The target, an RpiB/LacA/LacB family sugar-phosphate isomerase from Actinomycetota: MLATVQASQGTKGQRSLIYIAGDRFAEPALVAIRTYLAERNKQYVEFGYLAGRNPGVSLQEFIPQVTEVVRKTDGDTGILVCGTGAGVEIGANRFPGIRASLCGSAKNAEWARVYDAANVLCIASWMLDDIDLSAILDAWYGSEYDGDINRRKMLHTFDEWAQSD

The starting design, a 75-residue minibinder: GMTLFEQARAYVLFILHNHGGDQKAIERATELFLRFLNADIRAETGEKEAGEAEMRKVVKLLRKLANEVLAALQQ

Predicted starting complex, target first:
Amino acid sequence: MLATVQASQGTKGQRSLIYIAGDRFAEPALVAIRTYLAERNKQYVEFGYLAGRNPGVSLQEFIPQVTEVVRKTDGDTGILVCGTGAGVEIGANRFPGIRASLCGSAKNAEWARVYDAANVLCIASWMLDDIDLSAILDAWYGSEYDGDINRRKMLHTFDEWAQSD
Amino acid sequence: GMTLFEQARAYVLFILHNHGGDQKAIERATELFLRFLNADIRAETGEKEAGEAEMRKVVKLLRKLANEVLAALQQ
Repeated sequence: MLATVQASQGTKGQRSLIYIAGDRFAEPALVAIRTYLAERNKQYVEFGYLAGRNPGVSLQEFIPQVTEVVRKTDGDTGILVCGTGAGVEIGANRFPGIRASLCGSAKNAEWARVYDAANVLCIASWMLDDIDLSAILDAWYGSEYDGDINRRKMLHTFDEWAQSD
Repeated sequence: GMTLFEQARAYVLFILHNHGGDQKAIERATELFLRFLNADIRAETGEKEAGEAEMRKVVKLLRKLANEVLAALQQ
């Protein structure tokens, strides 16, 4: 699949990147995600299973790769997929600066972005027939953090819990 | 100054934007970026010198690939 470059949304001169990854159970959802991103000219880099080129990949291998880049660049986001979606959510949230949210609906995705500044979308591939993935992705990329200072302080406190002296 | 991470990301972005349909360039850029990220993680988790040396090597490889992409684009 070809990645195409496009300008980041809106108001900045620097383009954003999307980082996607999953394990072998993620492939049906990853196919849909790649199609979605390509149709909307969204630039992405893929790690993980790579459509079977990395068949033995594990969550502990690809999660840190995605969280490392997302935590270092404001405006970059991740999409992590496994069978349940819970594994990638649990794993990603171990990393300071990451706010990963397993979303099953457009409202879920909107609220994660607007209220909690989520920067990693988690998807359950085994739920693909039960979710509207296109609507989830539309809500995710059509929403941004509302700027609430108190919630920003709360999220910073959560990051401190993950750090050690 | 740009950090090694910022340099690597900028080259990858450039290649993704300008590859002109060259799927091999996209695949090579992704492979190099993964090598860079693994080295970055190593540097942060106890092998600082070895990780940073690998990061510098990979940035040079990404720069070379970006220059090849640029040259092809200007043909």

The site combines a target helix carrying P64, Q65, E68, V69, R71 and K72 with strand residues L17, Y19 and F47 and loop residues R15, T73 and D76. It amounts to a hydrophobic patch bordered by charges. The binder meets it with F5, R9 and L13 from helix 1, and with the face of helix 2 running from F33 to E44.

All structures and binding effects described here are computed predictions, not laboratory measurements. Each variant is made from the best design so far, the template, and compared with it. Substitutions are always in the binder.

## Variant 1: L13Q, L16R, N18R, E44N

The predicted outcome of L13Q, L16R, N18R and E44N together is a loss of binding. On helix 1, Q13 keeps the leucine's contact with target L17 but trades R15 for Q14. R16 hydrogen-bonds to the target Y44 backbone, where leucine only grazed the strand, and position 18 stays out of contact. On helix 2, N44 gives up the salt bridges to target R71 and K72. The binder also shifts, and no single substitution can be blamed.

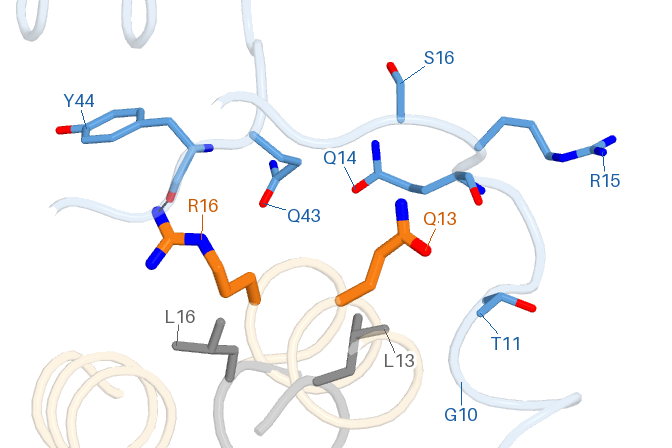
L13Q and L16R, with old side chains in gray, new ones in orange, and target residues including Q14, R15 and Y44 in blue. Here and below, any dashes link polar atoms that lie close in one sampled model; some don't hold up in repeat predictions, and the text doesn't count them.

## Variant 2: F5E

With F5E on the binder, predicted binding is far below the template's. F5, on helix 1, lies against target V69 and K72, whereas the glutamate variant cannot be placed reliably at all. The position probably needs a nonpolar surface to cover the valine and the lysine's aliphatic stem.

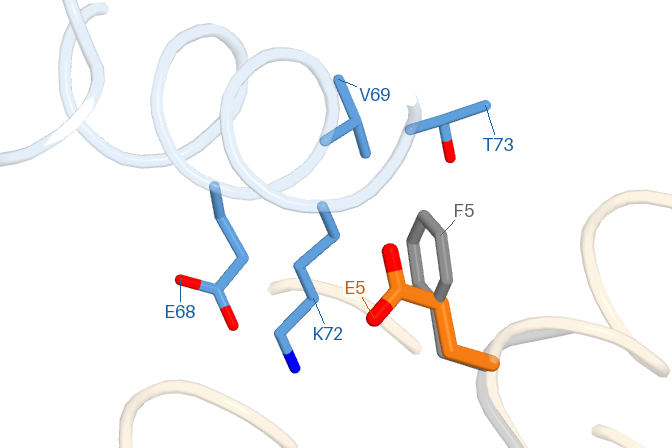
F5E laid onto the template's pose, near target E68, V69, K72 and T73.

## Variant 3: L37W

Modelling L37W gives impaired binding. The helix 2 leucine sits against target F47 and V69, while tryptophan lies over P64 and Q65 instead. The binder moves, and its N38 loses a hydrogen bond to target Q65. The indole seems too large for the space leucine occupies.

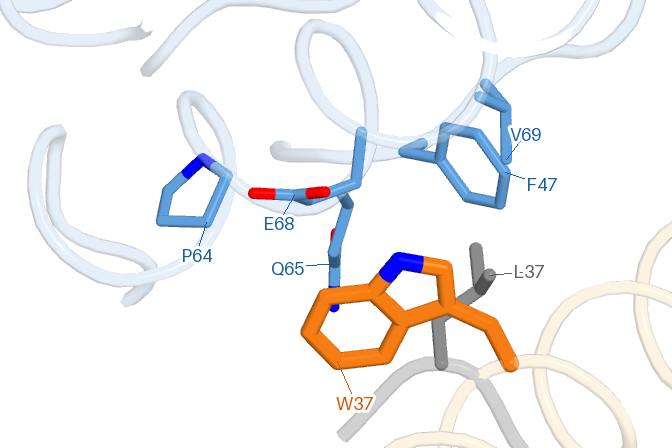
L37W among target F47, P64, Q65, E68 and V69.

## Variant 4: F5Y, R9N, L13D, T30W

The F5Y, R9N, L13D and T30W variant is predicted to bind far worse, and has no dependable docking arrangement. In the template, R9 hydrogen-bonds to the target R15 backbone and pairs with target D76, flanked by the nonpolar contacts of binder F5 and L13. T30 only brushes target V45 and E46. Rewriting so much of helix 1's contact face plausibly does the damage, though the tryptophan may contribute.

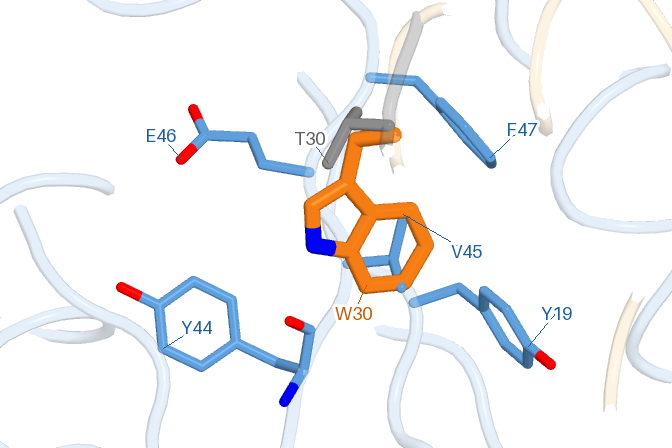
T30W laid onto the template's pose, near target Y19, V45, E46 and F47.

## Variant 5: H17Q

The computed consequence of H17Q is strengthened binding. The helix 1 histidine hardly reaches target R15, whereas glutamine settles against target Q43. The pose adjusts, bringing binder R9 onto target L17 and binder L13 onto target Q43, although N38 loses its hydrogen bond to target Q65. The flexible amide may let helix 1 seat better along the strands. H17Q is carried forward.

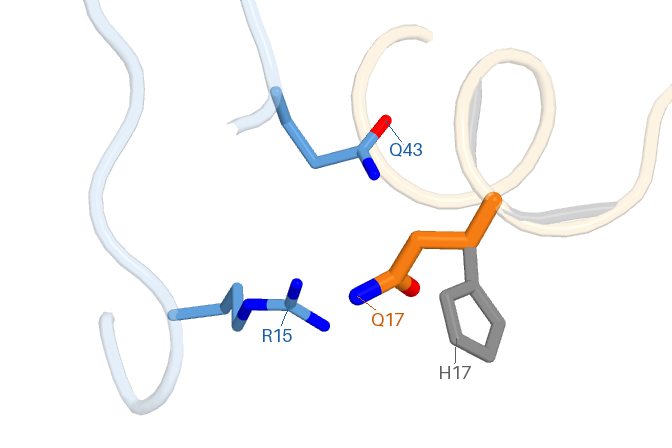
H17Q near target R15 and Q43, with the old binder laid onto the new pose.

## Variant 6: D40G

D40G leaves predicted affinity about as it is. On helix 2, D40 forms a salt bridge with target K72 but also sits near the like charge of target E68. Glycine removes both the attraction and the repulsion, which may roughly cancel. Binder E44 loses its salt bridges too, without evident cost. The template is unchanged.

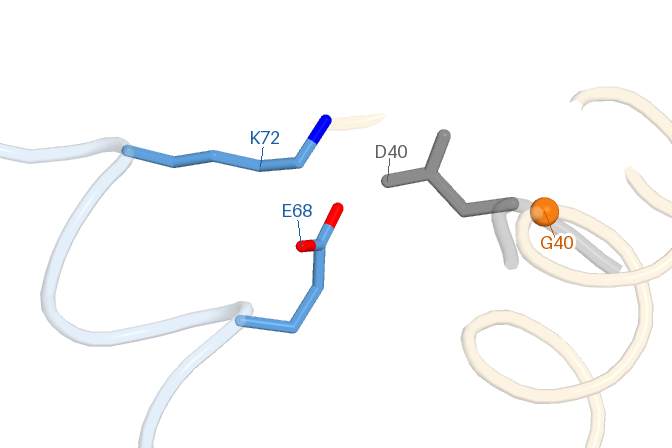
D40G beside target E68 and K72.

## Variant 7: M2I, A10V, L34P, L37H

The outcome of M2I, A10V, L34P and L37H is a large loss in predicted binding. I2 and V10 find target L2 and V5, respectively. P34 keeps target F47 but exchanges Q65 for V45, while H37 retains target F47 and V69, adds E68 and hydrogen-bonds to the Q65 backbone. Binder R9 slips off target L17. Proline within helix 2 and a bulky polar ring at 37 are both plausible liabilities, but neither is isolated.

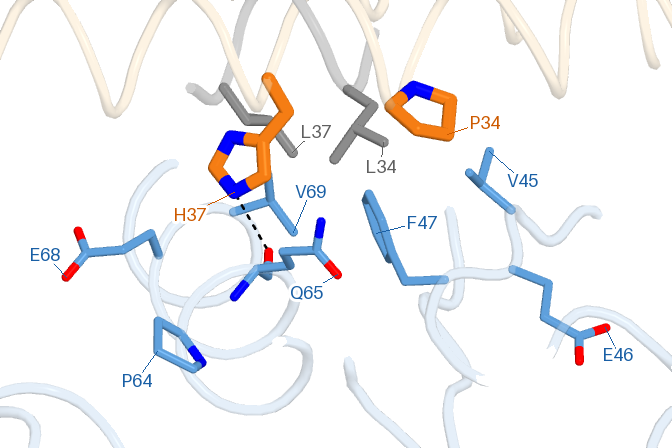
L37H and L34P, with target V45, F47, Q65, E68 and V69.

## Variant 8: E27D, D40S, K60P, L73K

With E27D, D40S, K60P and L73K, modelled binding goes up. D27 forms a salt bridge with target R53, where the glutamate had no lasting partner. S40 hydrogen-bonds to target E68 and K72, as a neutral hydroxyl can without repelling either. Positions 60 and 73, on helix 3, remain off the interface.

Elsewhere, binder N38 regains target Q65 and I41 meets target P64 and E68, while L13 and Q17 leave target Q43. The helix 2 changes look the likelier cause, but credit cannot be divided. All four substitutions enter the template.

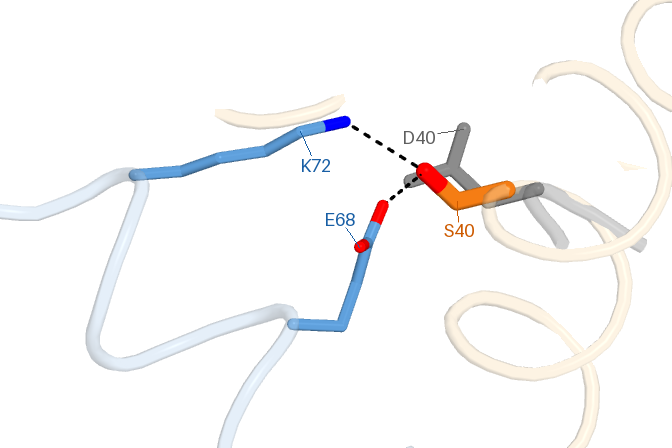
D40S with target E68 and K72.

## Variant 9: R9M

The prediction for R9M is severely impaired binding. Arginine lies along target L17 and T73, donates a hydrogen bond to the R15 backbone and pairs with D76. Methionine keeps none of this and contacts target V69 instead. A long nonpolar chain is apparently no substitute for the guanidinium that ties helix 1 to these loops.

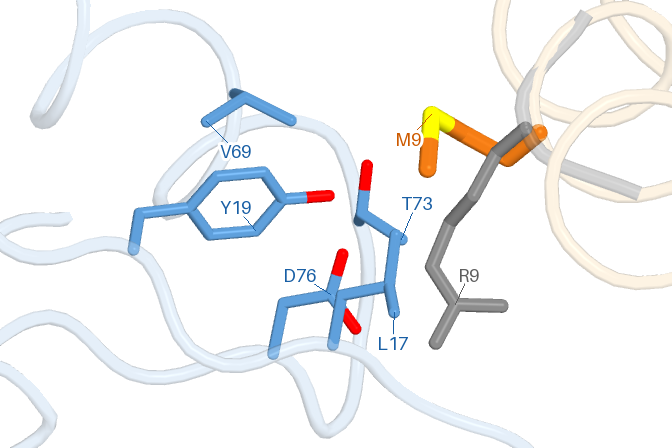
R9M near target L17, V69, T73 and D76, with the old binder laid onto the new pose.

## Variant 10: L37T

The L37T variant is predicted to bind better. Threonine releases target F47, keeps V69, and adds Q65 and E68. Binder M2, A10 and L13 also pick up target T11, G10 and Q43, respectively. Given the tryptophan result, a compact side chain may let helix 2 fit more comfortably against the target helix. L37T joins the template.

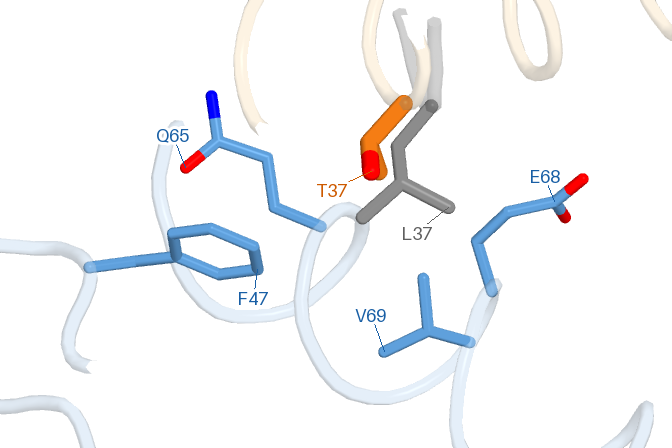
L37T among target F47, Q65, E68 and V69.

## Variant 11: F5E, R9Y, L16K, A66Y

The expected consequence of F5E, R9Y, L16K and A66Y is greatly weakened binding. No trustworthy complex emerges, so the new contacts are unknown. In the template, L16 touches target Q43 and A66 touches target V5. F5E was very damaging alone, as was another replacement of R9, so the result says little about positions 16 and 66.

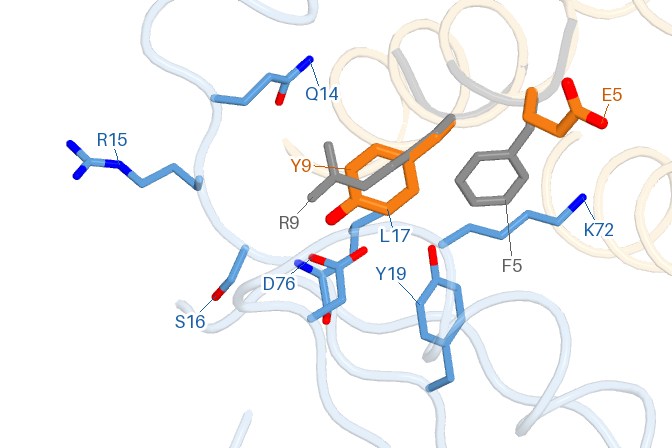
R9Y and F5E laid onto the template's pose, near target R15, L17, K72 and D76.

## Variant 12: T37Q

T37Q sharply weakens predicted affinity. Glutamine still meets target Q65 and V69 but loses E68. Farther away, binder M2 leaves target A7 and T11, and binder Q7 also leaves A7. Since both side chains are polar, threonine's advantage probably lies in its short, branched shape. The contacts alone do not explain why the loss is so large.

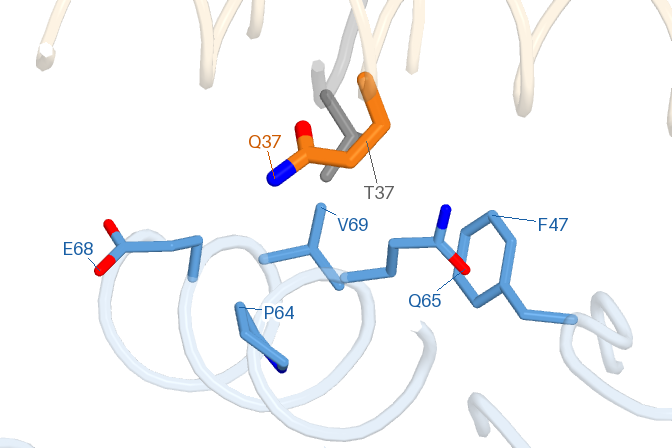
T37Q among target F47, P64, Q65, E68 and V69.

## Variant 13: A66L

The outcome of A66L is essentially no change in predicted binding. The helix 3 alanine rests on target V5, while leucine finds no stable partner. Binder M2, A10 and Y11 lose target T11, G10 and V5, respectively, suggesting that these particular contacts contribute little. The template keeps alanine.

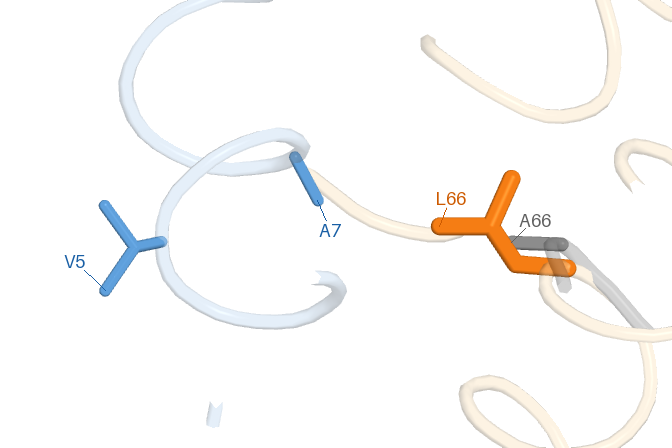
A66L near target V5 and A7.

## Variant 14: F5L, A10T, Y11W, L70T

With F5L, A10T, Y11W and L70T, computed binding is down. L5 preserves the phenylalanine's contacts with target V69 and K72, but the hold on the target's N-terminal segment thins. T10 loses target A7 and G10, W11 merely skims target T4 where tyrosine covered V5 to A7, and T70 keeps target A3 without T4 or V5. Either this cumulative loosening or the smaller residue at 5 could be responsible.

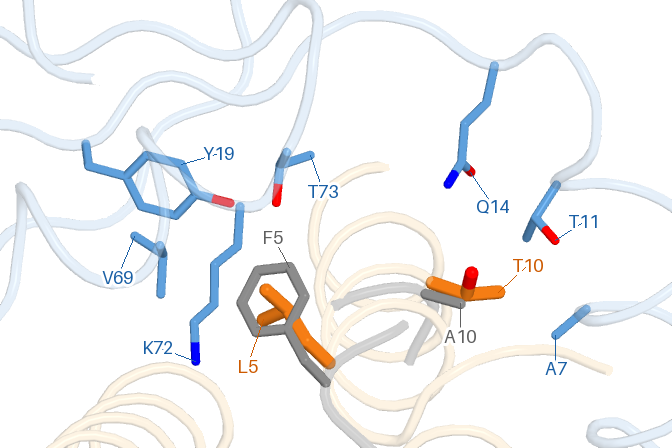
F5L and A10T, with target A7, T11, V69 and K72.

## Variant 15: I41M

Modelling I41M gives practically unaltered binding. Both side chains reach from helix 2 to target P64, Q65 and E68, so this surface seems to accept either a branched or a linear hydrophobe. Binder F33 loses target F47 with no clear penalty. Isoleucine stays.

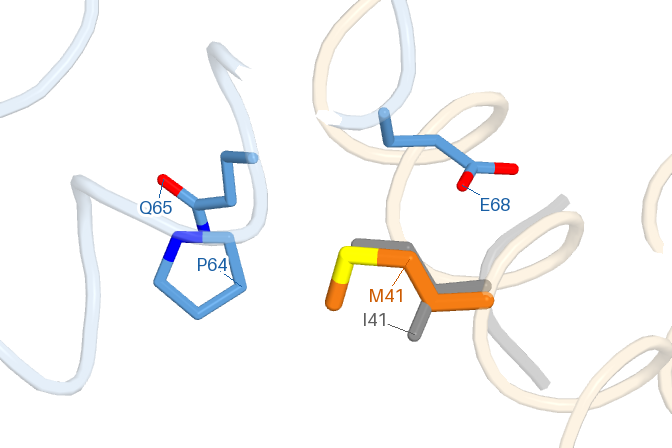
I41M against target P64, Q65 and E68.

## Variant 16: E6D

The E6D variant is expected to bind about as well as the template. Neither acid at this helix 1 position makes a persistent target contact, and the charge is conserved, so little effect is unsurprising. The substitution is not kept.

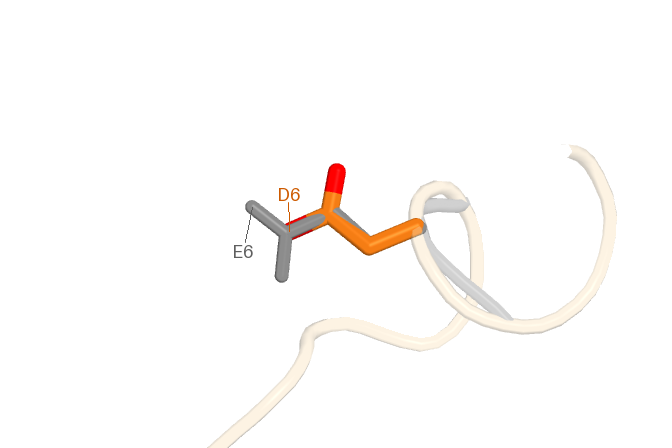
E6D, with no target residue close enough to be drawn.

## Variant 17: E44K

The predicted consequence of E44K is preserved binding. Glutamate pairs with target R71 and K72 while sitting near the like-charged E68. Lysine reverses the arrangement, pairing with E68 and lying close to R71. This mixed patch seems to offer either charge both a partner and a penalty. The template retains E44.

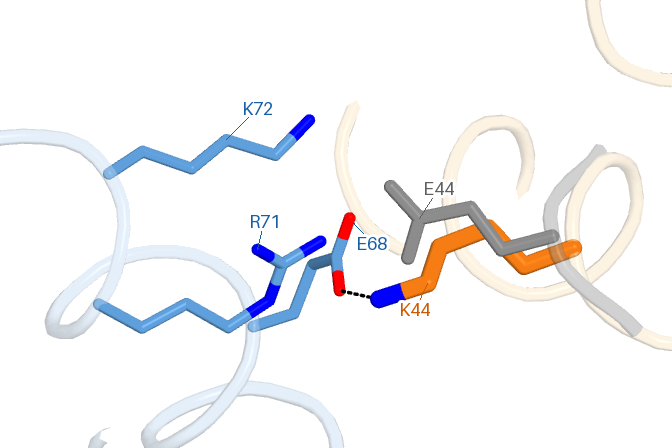
E44K with target E68, R71 and K72.

## Variant 18: R9W, Q17R, S40R, N67I

Together, R9W, Q17R, S40R and N67I greatly weaken predicted affinity, and the binder's placement becomes uncertain. They replace the side chains that pair with target D76, touch Q43, bridge E68 and K72, and hydrogen-bond to the V5 backbone, respectively. Losing R9 could be sufficient, judging by R9M, but the others may add to it.

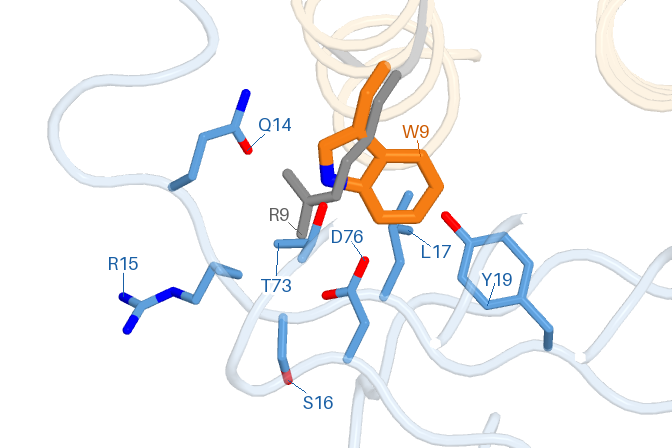
R9W laid onto the template's pose, near target R15, L17, T73 and D76.

## Variant 19: N38Q

The outcome of N38Q is no appreciable change in modelled binding. The helix 2 asparagine hydrogen-bonds to target Q65, whereas the longer glutamine makes only glancing contact. That bond appears dispensable, consistent with its loss in the H17Q variant. The template keeps N38.

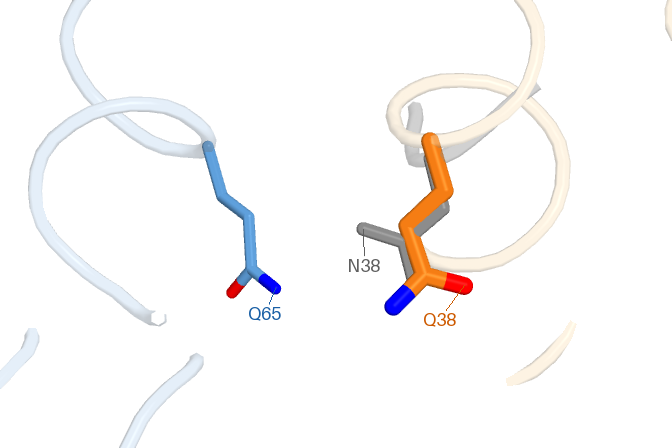
N38Q beside target Q65.

## The resulting design

The best design overall is variant 10: GMTLFEQARAYVLFILQNHGGDQKAIDRATELFLRFTNASIRAETGEKEAGEAEMRKVVPLLRKLANEVLAAKQQ

It carries H17Q, E27D, L37T, D40S, K60P and L73K. It is predicted to bind far better than the starting design, with a confidently modelled interface.

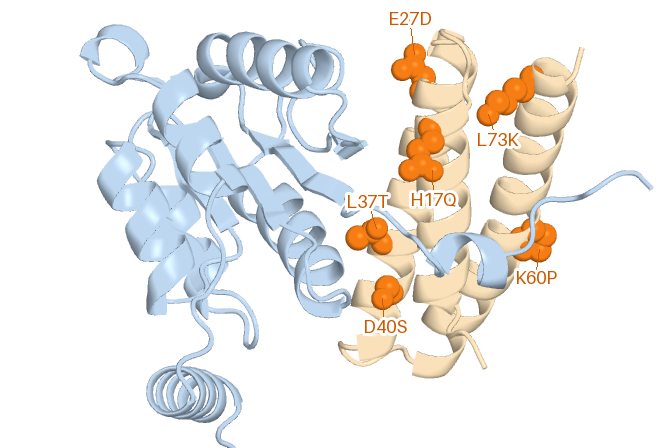
The whole final complex, with the target pale blue, the binder pale orange, and side chains that differ from the start as orange spheres.

## What this target wants

The predictions favor a binder anchored through helix 1, with phenylalanine at 5 covering target V69 and K72, and arginine at 9 engaging target D76 and the R15 backbone. Glutamine is preferred to histidine at binder position 17, near target Q43. On helix 2 they favor a compact threonine at 37, against target Q65, E68 and V69.

Binder L13, F33 and L34 cover the nonpolar strand surface of target L17, Y19 and F47, while binder Y11, N67 and L70 hold the target's N-terminal segment, although none is tested alone. Serine at 40 and aspartate at 27 suit their polar neighbors, but are supported only as part of a group. There is latitude at binder positions 6, 38, 41, 44 and 66.

The predictions argue most strongly against an acid at 5, giving up the arginine at 9, and glutamine at 37. Tryptophan at 37 is also unfavorable, and proline at 34 is suspect on weaker evidence.